Mutating a minibinder against an RNA polymerase sigma factor

The target is an RNA polymerase sigma factor from Actinomycetota, possibly a single domain of it: MRRAKAGSLADFDALFHSHWPRAYRAAYLIVHDAAAAEDIAQEAFIAAIRALDRFDRRRPFGPWLHRIVVNRAIDWTRTRALRREVAGGGADESRDAAAPQEPTRPYSDELATALATLSAEHRAVIVLRHLLEYTPGEIAQLLDLPRGTVNSRLRRGLDQLEAELGEVEP

The starting binder: MSKVEQFIELFLALLEFKKKTSDPEEIKRFIERQVKENNLPPEVVKVFLRSDAYIAETNGNEELYKLFKEMQ

Modelled complex:
Amino acid sequence: MRRAKAGSLADFDALFHSHWPRAYRAAYLIVHDAAAAEDIAQEAFIAAIRALDRFDRRRPFGPWLHRIVVNRAIDWTRTRALRREVAGGGADESRDAAAPQEPTRPYSDELATALATLSAEHRAVIVLRHLLEYTPGEIAQLLDLPRGTVNSRLRRGLDQLEAELGEVEP
Amino acid sequence: MSKVEQFIELFLALLEFKKKTSDPEEIKRFIERQVKENNLPPEVVKVFLRSDAYIAETNGNEELYKLFKEMQ
């Protein structure tokens, strides 16, 4: 585990490179929007660094970063859903011609496709459990949720993924 | 201000600027202005450009990837 403990730029650089890919992918798997995922992961990374520097440098950076990423990703999906309800006039995407040039990735990302069928809350617990390898108890603490809620979301999310992919790893 | 704090300030400044534009030339000029106005050490700028190149690469943004590689 790397930290900016000594305050050196090289340590920060190493910490960033070791954590960035998983932070971005976790955000992406929850929001399913490349631009939003980049913004969320970047803001989360800086917030985590500032919190670590101010509080207790002995705190694990990874869990702190992932808490911020996942919470912001869930909040983003809720805000997006609210905007769609408020903009129920149907003309909310009047700039549709300007949107097609999103950065694209190879379409071998079957996990992202399967996860898109779930709610953001179910995606979040699946990402925390299976991409980031937290236990259900750790997820409950990280998300400030009752353990039963986490277990229920994991069960329902995994059942749906199994139907989409044919099997889901434990 | 430590070098890590200088990096963070530049990183956050670009993050906010990128919400307003995706034009590589505007982004380049913004970074160059920030470096000059805040007298940022070359090693801070180097790590910053590596980090942003990595972000651009991860997102498949070839224009920004090439920009940040060029500025290194």

All structures and binding effects here are computed, and none is measured.

1. Binder I55, on helix 3, rests against the target's F16, W20, E38 and Q42. How does I55→R affect affinity? Prediction: affinity decreases. The variant cannot be placed reliably, but a long, charged side chain probably suits this partly aromatic site poorly. The starting design remains the reference, the best design so far, on which each new variant is built.

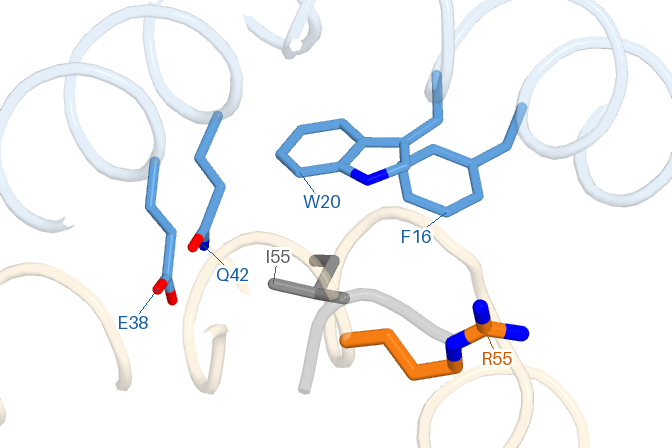
I55→R laid onto the reference pose, with the old side chain gray, the new one orange, and target F16, W20, E38 and Q42 blue. Dashes in these pictures mark polar contacts in a single prediction; the text counts only contacts that most of the models share.

2. Binder V47, on helix 3, touches target L9 and D13. Does the V47→N variant bind more tightly than the reference? Prediction: no, binding is weaker. Its pose is uncertain, though a polar amide is likely a poorer partner for the target's leucine than valine is.

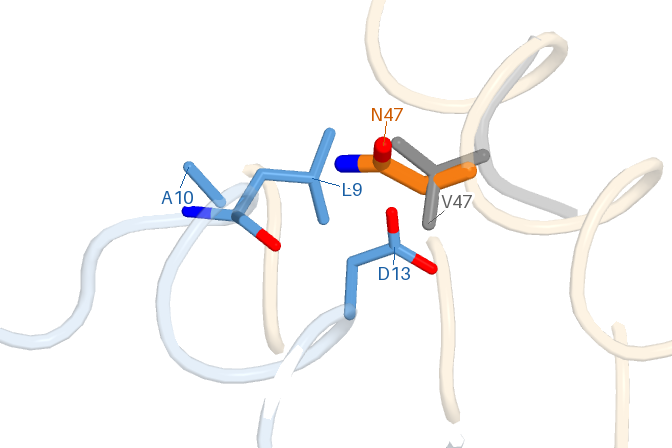
V47→N overlaid on the reference pose, beside target L9, A10 and D13.

3. Binder N59, on helix 3, lies against target Y24 and hydrogen-bonds to E38. Does N59→R cost any binding? Prediction: no, it gains binding, and this variant becomes the reference. Arginine keeps the Y24 contact, reaches target A34 and forms a salt bridge with E38. The charge pairing and longer reach plausibly account for the gain.

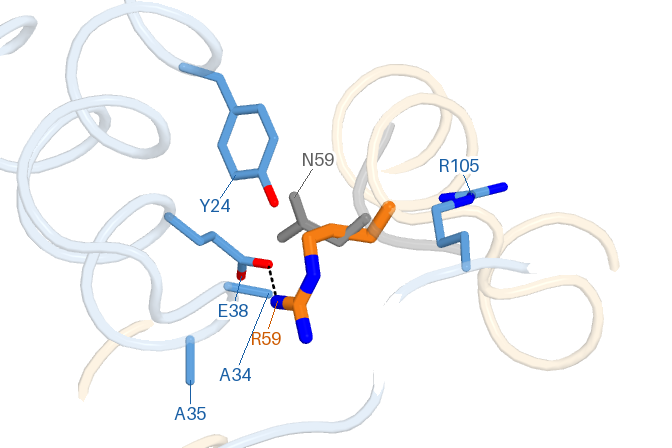
N59→R with target Y24, A34, A35 and E38.

4. Binder I55 still meets target F16, W20, E38 and Q42. Is the I55→M variant a stronger binder? Prediction: no, it is weaker. Methionine keeps all those contacts except E38, while binder R59 trades target Y24 for A35. A flexible, unbranched chain may fill the site less well and unsettle its neighbor.

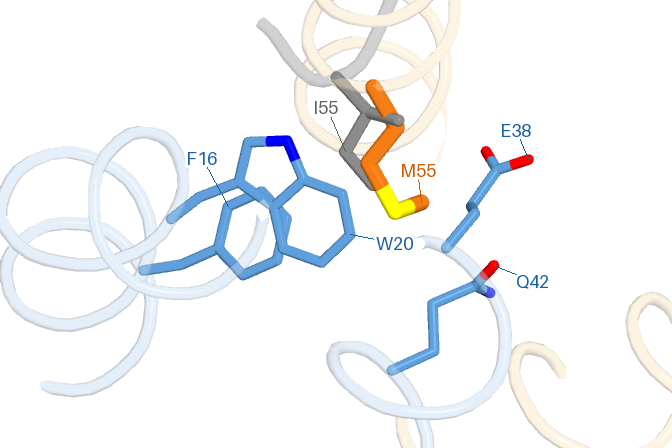
I55→M with target F16, W20, E38 and Q42.

5. Binder V44, on helix 3, only grazes target L9. Is V44→G a good or bad idea for binding? Prediction: a bad idea, as binding drops. No dependable pose emerges. So light a contact hardly explains the loss, but glycine may loosen the helix.

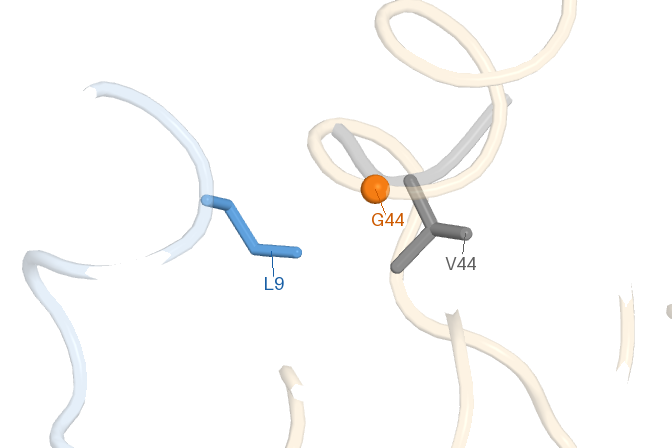
V44→G beside target L9.

6. Binder K19, on helix 1, brushes target D39 and E43. What does K19→N do to affinity? Prediction: affinity decreases. Asparagine retains only a faint contact with D39. Binder E16 is no longer close to the like-charged target E43, but losing a positive charge beside this acidic patch may outweigh that relief.

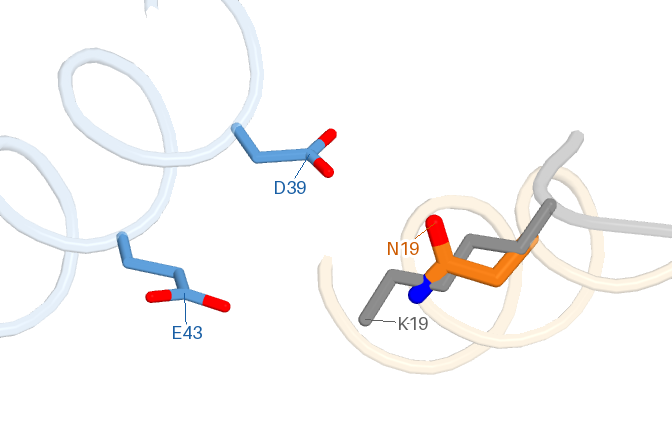
K19→N near target D39 and E43.

7. Binder I55 sits among target F16, W20, E38 and Q42. Does I55→L give tighter binding than the reference? Prediction: no, binding is far weaker. The model cannot settle on a pose. Leucine matches isoleucine in size and hydrophobicity, which suggests that the position of the branch matters here.

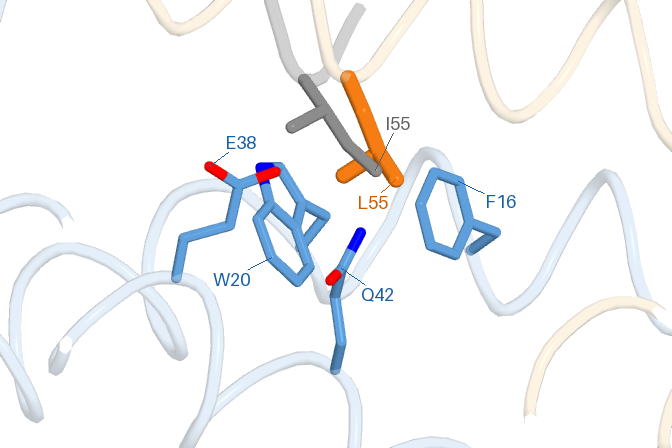
I55→L with target F16, W20, E38 and Q42.

8. Binder F7, on helix 1, leans on target L9 and F12. Does F7→I cost us anything? Prediction: yes, much binding is lost. The new contacts are uncertain, but isoleucine may fit awkwardly into the space the flat ring occupies.

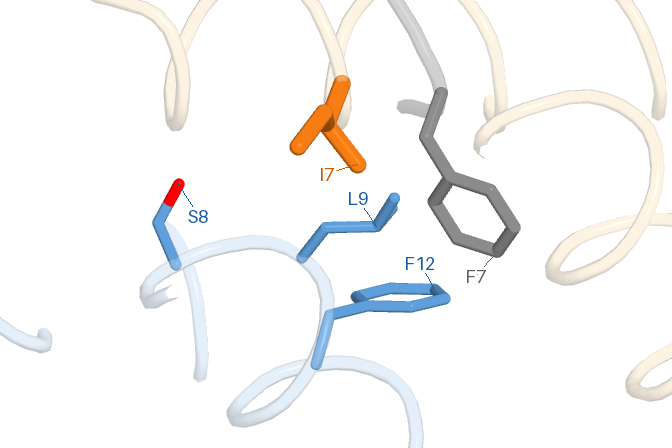
F7→I with target S8, L9 and F12.

9. Binder V47 lies against target L9 and D13. Does V47→G make a stronger binder? Prediction: no, a much weaker one. There is no reliable structure to inspect. Like asparagine, glycine presumably gives up nonpolar contact with the leucine, and it may also destabilize the helix.

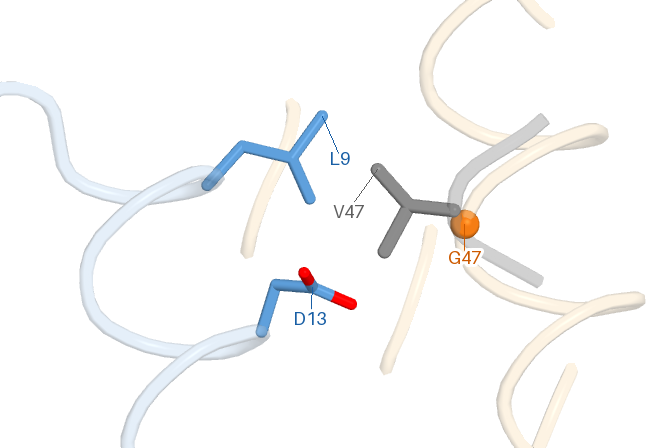
V47→G with target L9 and D13.

10. Binder E43, on helix 3, touches target L9. Is E43→R a good move or a bad one? Prediction: a bad one, since binding drops. The pose is unresolved, and a contact with leucine does not explain why reversing the charge should hurt.

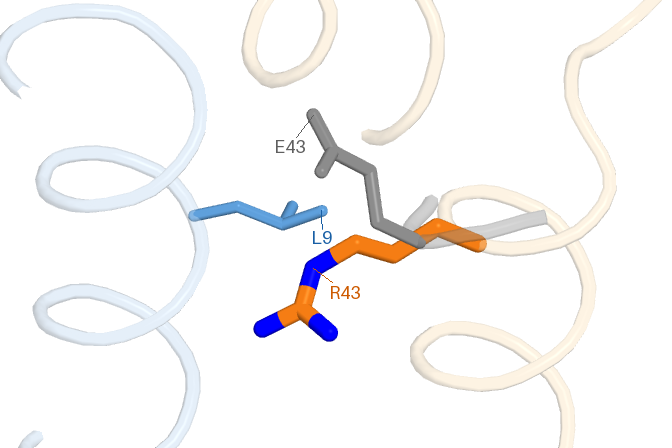
E43→R beside target L9.

11. Binder R50, on helix 3, forms a salt bridge with target D13 and rests on H17. What is the effect of R50→N on affinity? Prediction: affinity decreases sharply. The variant has no trustworthy pose, but short, neutral asparagine cannot make the salt bridge, a likely cause of the loss.

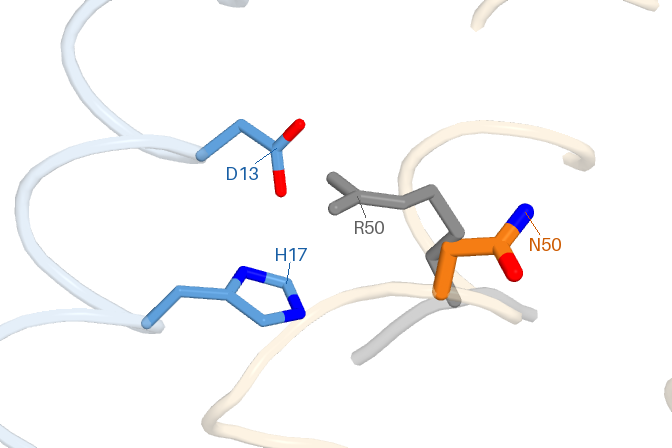
R50→N overlaid on the reference pose, with target D13 and H17.

12. Binder Y54, on helix 3, nestles among target F16, H17, W20 and P21. Does the Y54→F variant bind more tightly than the reference? Prediction: no, binding is far weaker. Its placement is uncertain. Only a hydroxyl is removed, and the reference's contacts do not explain so large an effect.

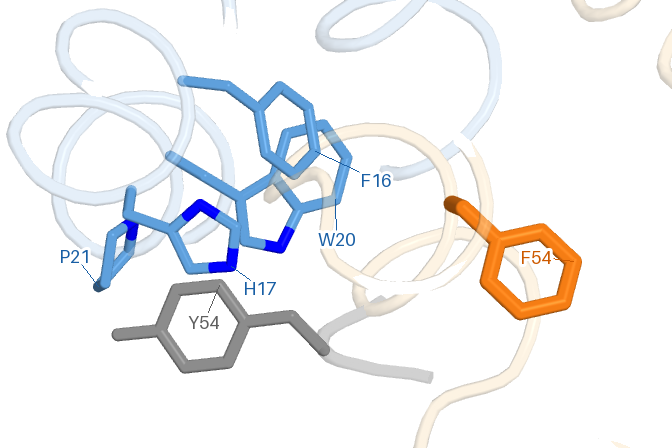
Y54→F overlaid on the reference pose, with target F16, H17, W20 and P21.

13. Binder F11, on helix 1, contacts target F16, Q42 and I46. Is there a binding cost to F11→L? Prediction: yes, a large one. No clear pose results, but leucine may be too small to cover the surface that the ring spans.

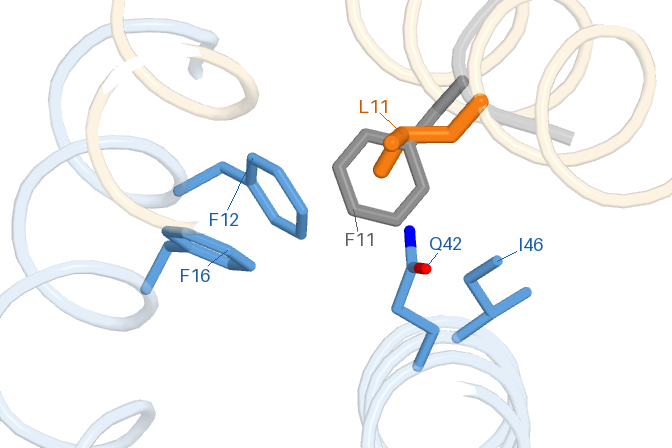
F11→L with target F12, F16, Q42 and I46.

14. Binder Y54 still faces target F16, H17, W20 and P21. Is the Y54→L variant a stronger binder? Prediction: yes, far stronger, and it becomes the reference. Leucine touches the same residues. Elsewhere, binder L15 loses contact with target D39 and E43, and binder E16 no longer sits near the like-charged target E43. Since phenylalanine also lacks the hydroxyl, the benefit more likely comes from leucine's smaller, nonplanar shape, which may let the binder seat better.

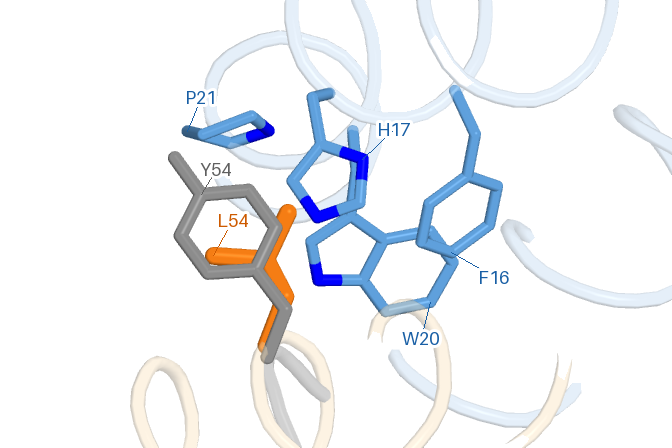
Y54→L with target F16, H17, W20 and P21.

15. Binder F7 rests on target L9 and F12. Is F7→V a good or bad idea? Prediction: a good idea, as affinity rises, making this the new reference. Valine keeps only the F12 contact, and its neighbors adjust. Binder V4 reaches target L9, binder F11 reaches target F12, and binder E9 forms a salt bridge with target R50. Meanwhile, binder F11 leaves target Q42 and I46, and binder L15 leaves Q42. Valine may allow a shift of helix 1 that the larger isoleucine does not, although isoleucine is tested only without Y54→L.

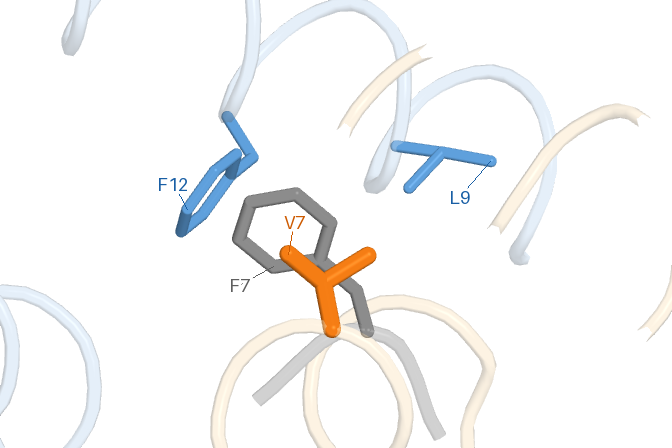
F7→V with target L9 and F12.

16. Binder K3, on helix 1, lies along target L9. How does K3→A change affinity? Prediction: affinity decreases greatly. The complex cannot be modelled with confidence. The hydrocarbon stretch of lysine probably covers the leucine in a way that alanine cannot.

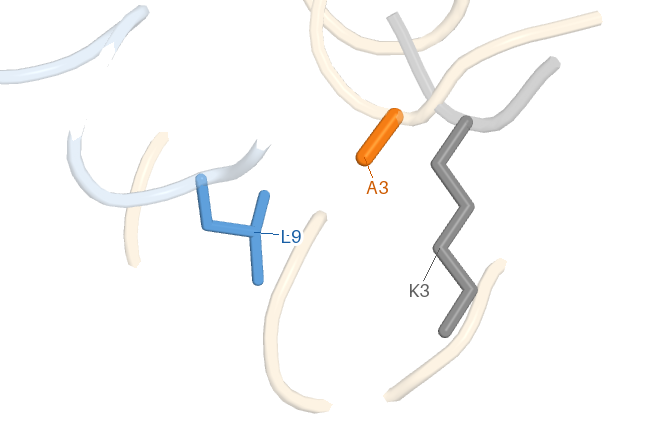
K3→A beside target L9.

17. Binder I55 now touches target F16, W20 and E38. Does the I55→K variant bind more tightly than the reference? Prediction: no, binding is much weaker. Its pose is in doubt. As with arginine, any attraction to E38 seems unable to make up for isoleucine's fit against the aromatic rings.

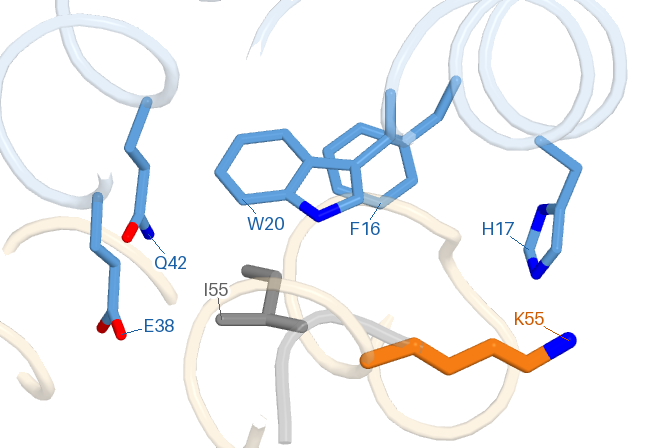
I55→K overlaid on the reference pose, with target F16, H17, W20, E38 and Q42.

18. Binder R59 contacts target Y24 and A34 and forms a salt bridge with E38. Does R59→K cost any binding? Prediction: yes, a great deal. No reliable pose emerges. Lysine keeps the charge, so arginine's reach and flat, hydrogen-bonding guanidinium group probably matter too.

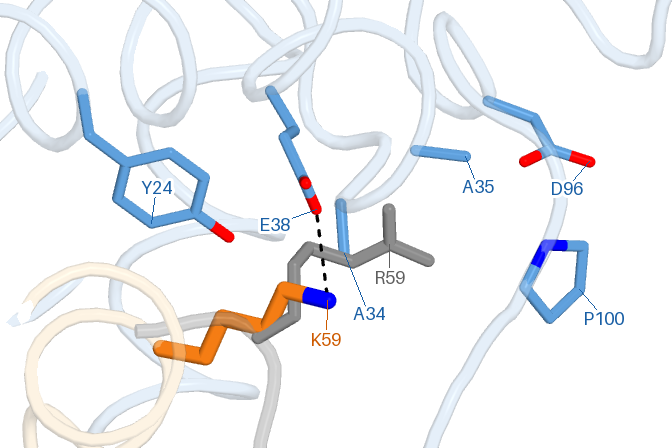
R59→K with target Y24, A34, A35 and E38.

The best design overall is variant 15, which carries F7→V + Y54→L + N59→R. It has a confidently modelled interface and is predicted to bind far better than the start.

Its sequence: MSKVEQVIELFLALLEFKKKTSDPEEIKRFIERQVKENNLPPEVVKVFLRSDALIAETRGNEELYKLFKEMQ

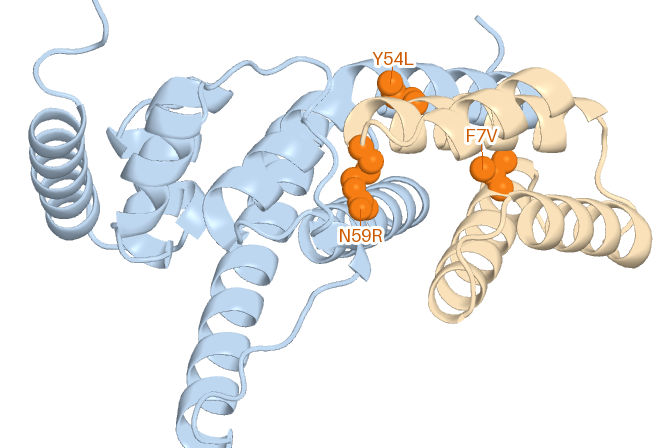
The final complex, with the target pale blue, the binder pale orange and the side chains that differ from the start as orange spheres.

For this target, the predictions favor closely fitted nonpolar side chains flanked by salt bridges. On binder helix 3, that means leucine at 54 and isoleucine at 55 against target F16 and W20, and valine at 47 against target L9 and F12. On helix 1, they favor a small valine at 7, phenylalanine at 11 and a long side chain such as lysine at 3. Binder I8 and L12, neither of them varied, cover target I46.

Around this core, the predictions favor arginines at binder positions 50 and 59, paired with target D13 and E38 respectively, along with the binder's existing K19 and E43. They disfavor glycine at 44 or 47, a polar amide at 47 and positive charge at 55. Conservative-looking mutations also deserve caution, since I55→L, Y54→F and R59→K each carry a large predicted cost.